Substitutions in a minibinder against an antitoxin domain

The target was the antitoxin Xre/MbcA/ParS-like toxin-binding domain-containing protein from Comamonadaceae.

Target sequence: MQAVQTRTPPAAAVARPPVHLAVTPGDLRFLDLLAAYRTSGGLATGHEISARRPLDGLSAVARAVAAREVIVVDWGGQRWLPFFQFERGDVTVRQPVRALLGELSGVLDDWDIAQWFVQPDAWLDGAQPLHLLATDFPRVHDAARALRFVCRN

Starting binder and first template: SMTQYELTMKILQKWQNLFEEAETWSQGKNIAEHFEVFEEQRLSKALSDPAAGLTEEEKAEIRAKHEEVKAVAAEKLAELEAAYEANGDKDDN

Computed backbone of the complex, before any changes:
Amino acid sequence: MQAVQTRTPPAAAVARPPVHLAVTPGDLRFLDLLAAYRTSGGLATGHEISARRPLDGLSAVARAVAAREVIVVDWGGQRWLPFFQFERGDVTVRQPVRALLGELSGVLDDWDIAQWFVQPDAWLDGAQPLHLLATDFPRVHDAARALRFVCRN
Amino acid sequence: SMTQYELTMKILQKWQNLFEEAETWSQGKNIAEHFEVFEEQRLSKALSDPAAGLTEEEKAEIRAKHEEVKAVAAEKLAELEAAYEANGDKDDN
């Protein structure tokens, strides 16, 4: 008995062999992140950050990434770090940022964290979390805790 | 979902927009550094790797758009550099 004489499904229903994708939706995500950070100091490579520390820059960056004590995304074979998170002069991670990473790193991935700091937040009446770190940290901290609670459930 | 051609063209347009919207030399340089990574790690591979699946016509259009982005970037960066040399940047905190 002939199994099928119906129309084949649209091409979307038939799996094709994987093609090596040179450009991916992840590149769009990175561009959106870069655009969002443009007016807040942009993104630096790990190399740029390490060159600004006197003695142990690469080790310090690697330790901060491993300890989840810094905002970082991996893209294009490199690590990218928002500049806003660093104290001027010695590129030490700001204490409010470290505290917020402590709330979020167990429930959000690196990309979600980087986006959260720079996107308007409804809990903050449309303000971006990074802009309130110095002037209203308790509110930003409460927003991070609320997000942590929602993501756990 | 978008084809490799459509995605690459959209991404190149977004790079162009980023350069056009840059307001200081520091912003423009930062964008250029990231664009160079994209050129080396993604665009070069899309144009040279047969597995990327682009036709020769699609590659030609991507190359033309890439040249347009570079021209916009070069013009904007020169403008921002001249302003920086005269007055410095306004957005550094």

All structures and changes in binding described here were predicted by computation rather than measured.

1. Asn30Phe with His34Asn was predicted to destabilize the complex. In the template's second helix, Asn30 hydrogen-bonded to the backbone of target Leu43, and His34 lay against target Phe30, Leu34, Leu43 and Trp80. The mutant could not be placed reliably, but asparagine may have covered that nonpolar patch poorly.

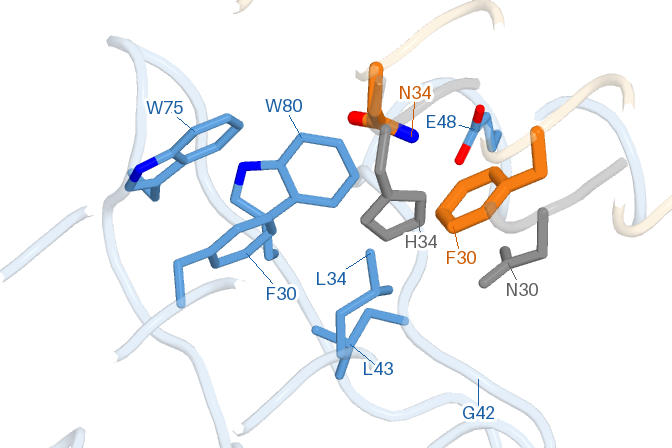
Asn30Phe and His34Asn (old side chains gray, new orange) beside target Phe30, Leu34, Leu43 and Trp80 (blue). Dashes in these pictures mark polar contacts in a single prediction; only those that persist from model to model count as bonds in the text.

2. Glu33Asn with Arg42Val left predicted affinity about the same. Asn33 removed a negative charge near target Glu48, while Val42 still touched target Val23 and Asp27 but lost the salt bridge to the latter. These second-helix changes may have offset each other, and neither was kept.

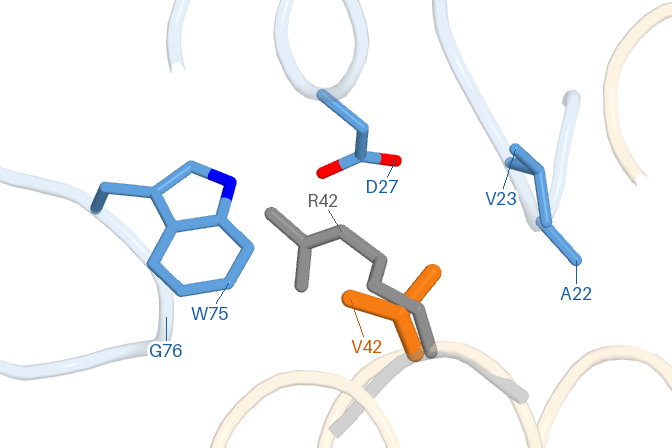
Arg42Val beside target Val23 and Asp27.

3. Lys14Leu with Asn30Asp was expected neither to help nor to hurt, and the template stayed. In the first helix, Leu14 retained contact with target Leu31 but gave up Leu28 and the salt bridge to Asp32. Asp30 lost the hydrogen bond to target Leu43 and brought like charge near Glu48. The contacts did not explain this tolerance.

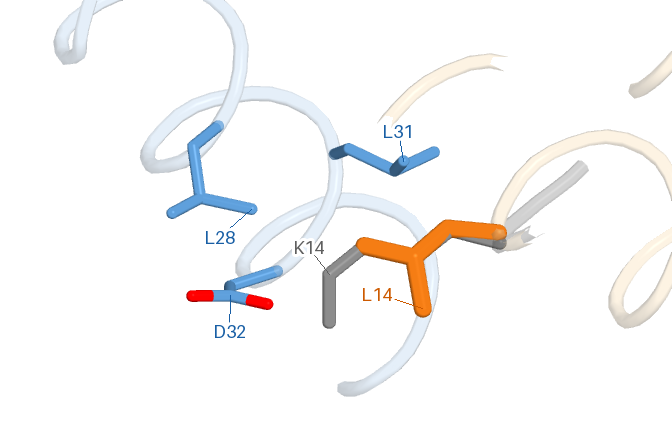
Lys14Leu with target Leu28, Leu31 and Asp32.

4. The Ile11Trp and Arg42Phe mutant was predicted to bind far worse than the template. Ile11 had nestled against target Asp27, Leu28 and Leu31, where tryptophan may have been too bulky, and phenylalanine could not replace Arg42's salt bridge. No dependable structure emerged to test either idea.

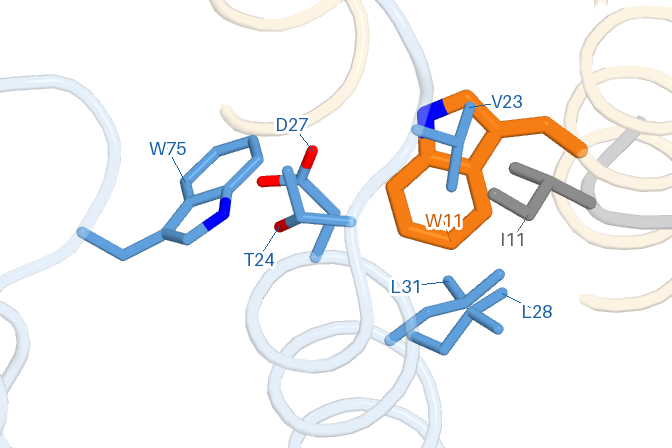
Ile11Trp among target Asp27, Leu28 and Leu31.

5. Predicted affinity was lower with Leu7Glu and Ile11Leu. Leu7, a turn from Ile11 in the first helix, had covered target Val23, Thr24, Pro25 and Leu28. A carboxylate would plausibly be costly on this largely nonpolar surface, although the mutant's binding mode was uncertain.

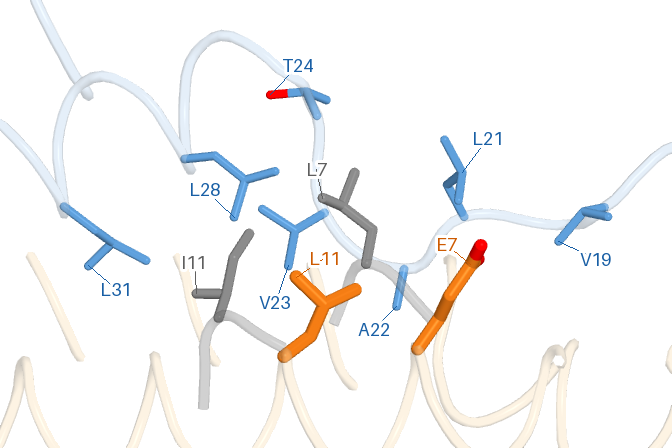
Leu7Glu and Ile11Leu near target Val23, Thr24, Leu28 and Leu31.

6. Asn30Met with Ala52Thr was predicted to stabilize the complex greatly, and this mutant became the template. Met30 exchanged a hydrogen bond for glancing contact with target Leu43 and Phe83, while loop residue 52 only brushed target Ala22, as before. Elsewhere, binder His34 left target Phe30 and hydrogen-bonded to Glu48, binder Phe38 reached target Gly76 and Gln78, and binder Gln27 released target Arg38. The gain may have reflected this rearrangement and could not be assigned to either substitution.

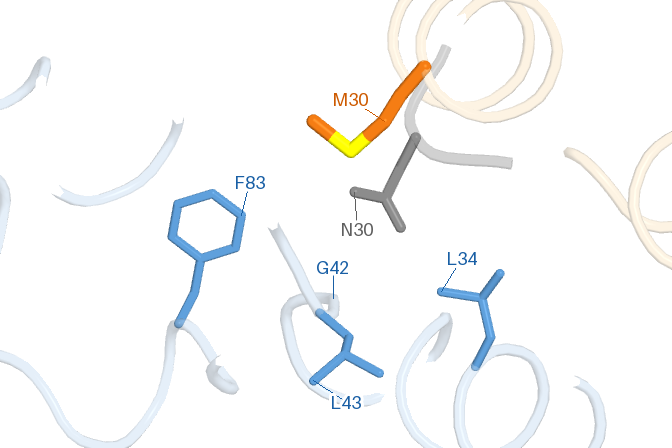
Asn30Met beside target Gly42, Leu43 and Phe83.

7. Glu21Leu with Ala51Leu was expected to reduce affinity sharply from that of the new template. Glu21, in the first helix, had held target Arg38 through a backbone hydrogen bond and a salt bridge, whereas loop residue Ala51 had no lasting partner. Losing the charge pair was a plausible cause, though the mutant complex could not be modelled confidently.

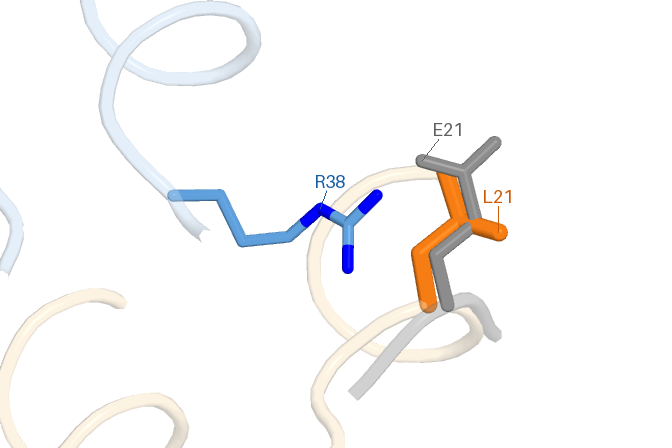
Glu21Leu beside target Arg38.

8. Leu18Met with Met30Asn was predicted to destabilize the complex severely. First-helix Leu18 had touched target Leu34 and Ala35, but methionine kept only Leu34, and Asn30 merely grazed target Glu48. Binder Phe38 and Arg42 also lost contact with target Gln78 and Val23, respectively, suggesting a looser fit across both helices.

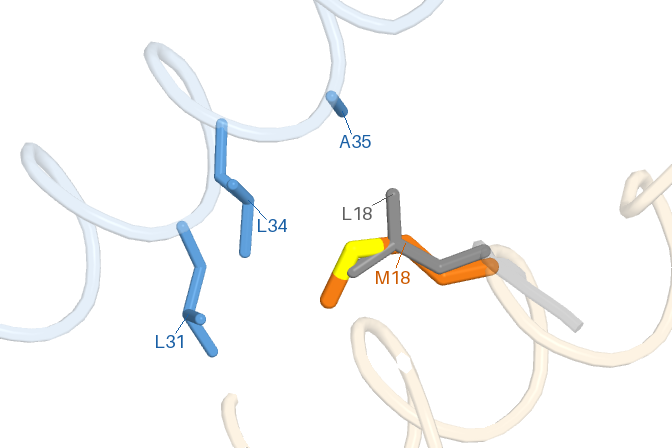
Leu18Met with target Leu31, Leu34 and Ala35.

9. With Leu18Lys and Phe38Asn, predicted affinity was far lower. The template's Phe38 rested on target Trp75, Gly76, Gln78 and Trp80, and its Leu18 on target Leu34 and Ala35. Polar replacements probably weakened hydrophobic packing, although the mutant's own contacts remained unresolved.

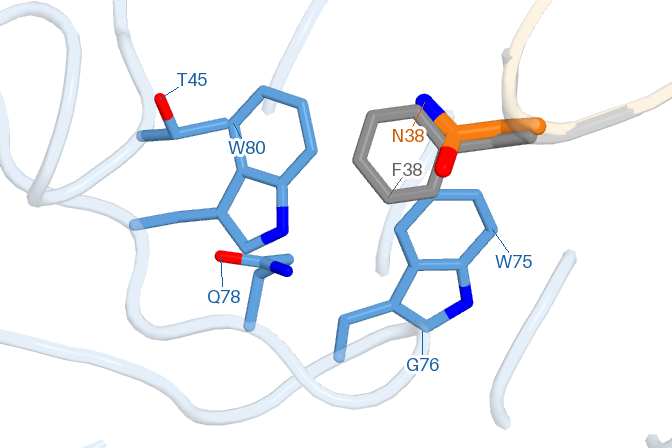
Phe38Asn, superimposed on the template's pose, near target Trp75, Gln78 and Trp80.

10. Glu21Asp with Arg42Val was expected to hurt binding considerably. The salt bridges to target Arg38 and Asp27 both disappeared, although the backbone hydrogen bond at position 21 and the packing at 42 survived. Binder His34 also shifted from target Glu48 to Phe30 and Leu34. Because mutant 2 had tolerated Val42, the shorter Asp21 or the double loss may have been responsible, though the templates differed.

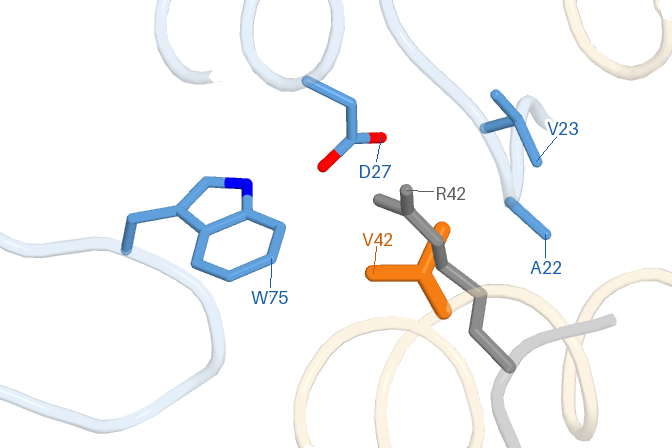
Arg42Val near target Val23, Asp27 and Trp75.

11. The His34Glu and Arg42Lys mutant was predicted to bind about as well as the template, and was not carried forward. Glu34 lost the hydrogen bond to target Glu48 but lay against Leu34 and Trp80. Lys42 preserved the salt bridge to target Asp27 without touching Val23, suggesting that either basic side chain could serve.

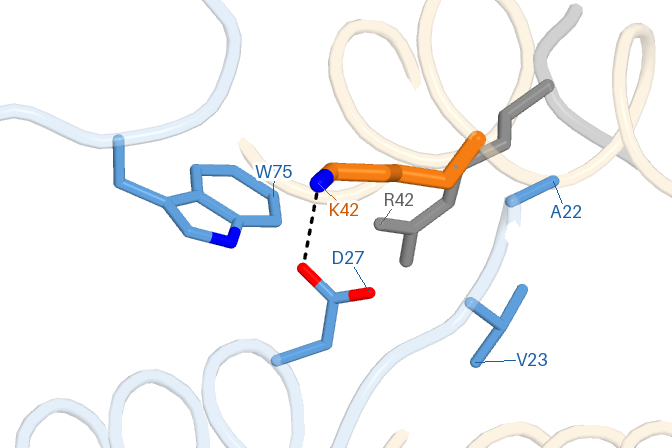
Arg42Lys beside target Val23 and Asp27.

12. Glu33Leu with Phe38Leu was expected to reduce affinity greatly. Leu33 removed the like charge near target Glu48, but Leu38 lacked the ring that had met target Trp75 and Trp80. As in mutant 9, lost aromatic packing was a possible cause, with no trustworthy structure to support it.

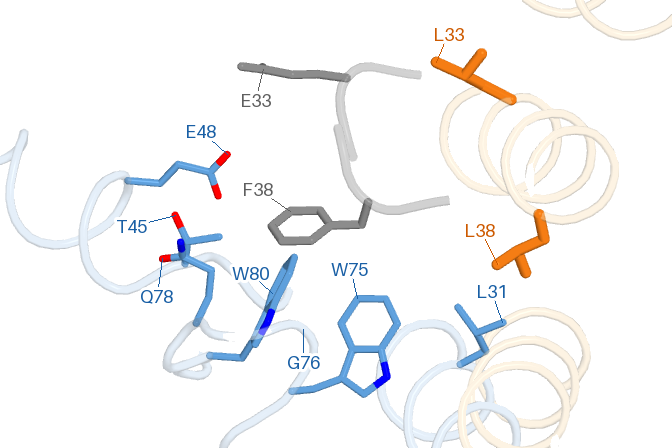
Glu33Leu and Phe38Leu, superimposed on the template's pose, near target Glu48, Trp75 and Trp80.

13. Leu7Val with Ala51Met gave much lower predicted affinity. Val7 kept target Val23, Thr24 and Pro25 but no longer reached Leu28, and binder Leu18 lost target Leu34. A new main-chain hydrogen bond between Met51 and target His20 apparently did not compensate for the thinner packing.

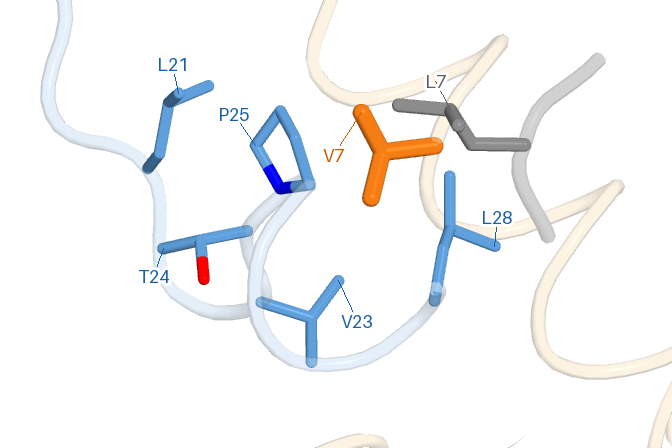
Leu7Val among target Val23, Thr24, Pro25 and Leu28.

14. His34Phe with Ala60Glu was expected to hurt binding. Phe34 contacted target Leu34, Leu43 and Trp80 but could not hydrogen-bond to Glu48, and binder Phe38 traded target Gly76, Gln78 and Trp80 for Val23. Position 60, in the third helix, had no steady partner in either form, so the disturbance around Phe34 seemed the likelier cause.

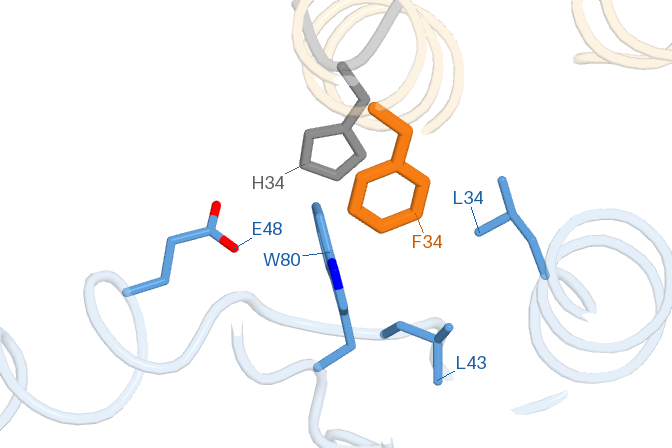
His34Phe with target Leu34, Leu43, Glu48 and Trp80.

15. Trp15Phe with Met30Asn was expected to enhance affinity, and both substitutions were kept. First-helix Phe15 retained target Leu31 but lost Leu34, while Asn30 touched target Gly42 and regained the hydrogen bond to the Leu43 backbone. Binder Gln4, Leu7 and Glu33 gained packing against target Val23, Leu21 and Trp80, respectively, although binder His34 lost its hydrogen bond. Since Met30Asn also occurred in mutant 8, its effect probably depended on context; the smaller ring may have let the helices settle differently.

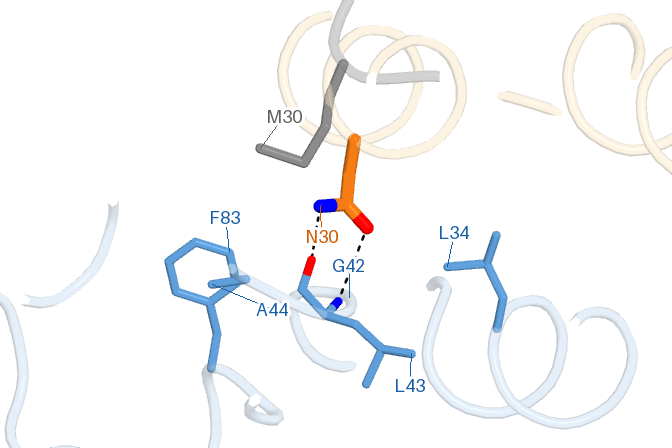
Met30Asn beside target Gly42, Leu43 and Phe83.

Mutant 15 was the best design overall. It differed from the start only by Trp15Phe and Ala52Thr, yet was predicted to bind far better, with a confidently modelled interface.

Final sequence: SMTQYELTMKILQKFQNLFEEAETWSQGKNIAEHFEVFEEQRLSKALSDPATGLTEEEKAEIRAKHEEVKAVAAEKLAELEAAYEANGDKDDN

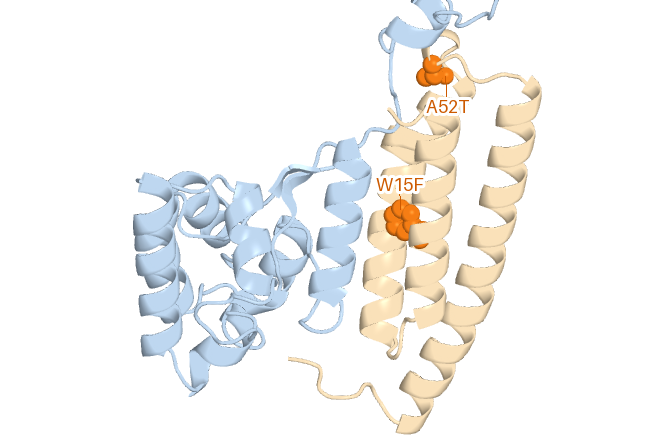
The final complex, with the target pale blue, the binder pale orange and the Trp15Phe and Ala52Thr side chains as orange spheres.

Because substitutions came in pairs, single-position preferences remained inferences. The predictions favored a hydrophobic first-helix face of Leu7, Ile11, Phe15 and Leu18 along target Val23, Leu28, Leu31 and Leu34, with binder Gln4 hydrogen-bonding to the target backbone. On the second helix, they favored His34, Val37 and an aromatic Phe38 around target Trp75 and Trp80. Charge mattered as well, apparently calling for glutamate at binder position 21 near target Arg38, and arginine or lysine at 42 opposite target Asp27. Binder position 30 accommodated asparagine or methionine, depending on context, and both improved designs carried Thr52 despite its minimal contact. The predictions disfavored mutants that shortened or charged Leu7, put tryptophan at 11, replaced Leu18 or Glu21, placed asparagine or phenylalanine at 34, or removed the ring of Phe38.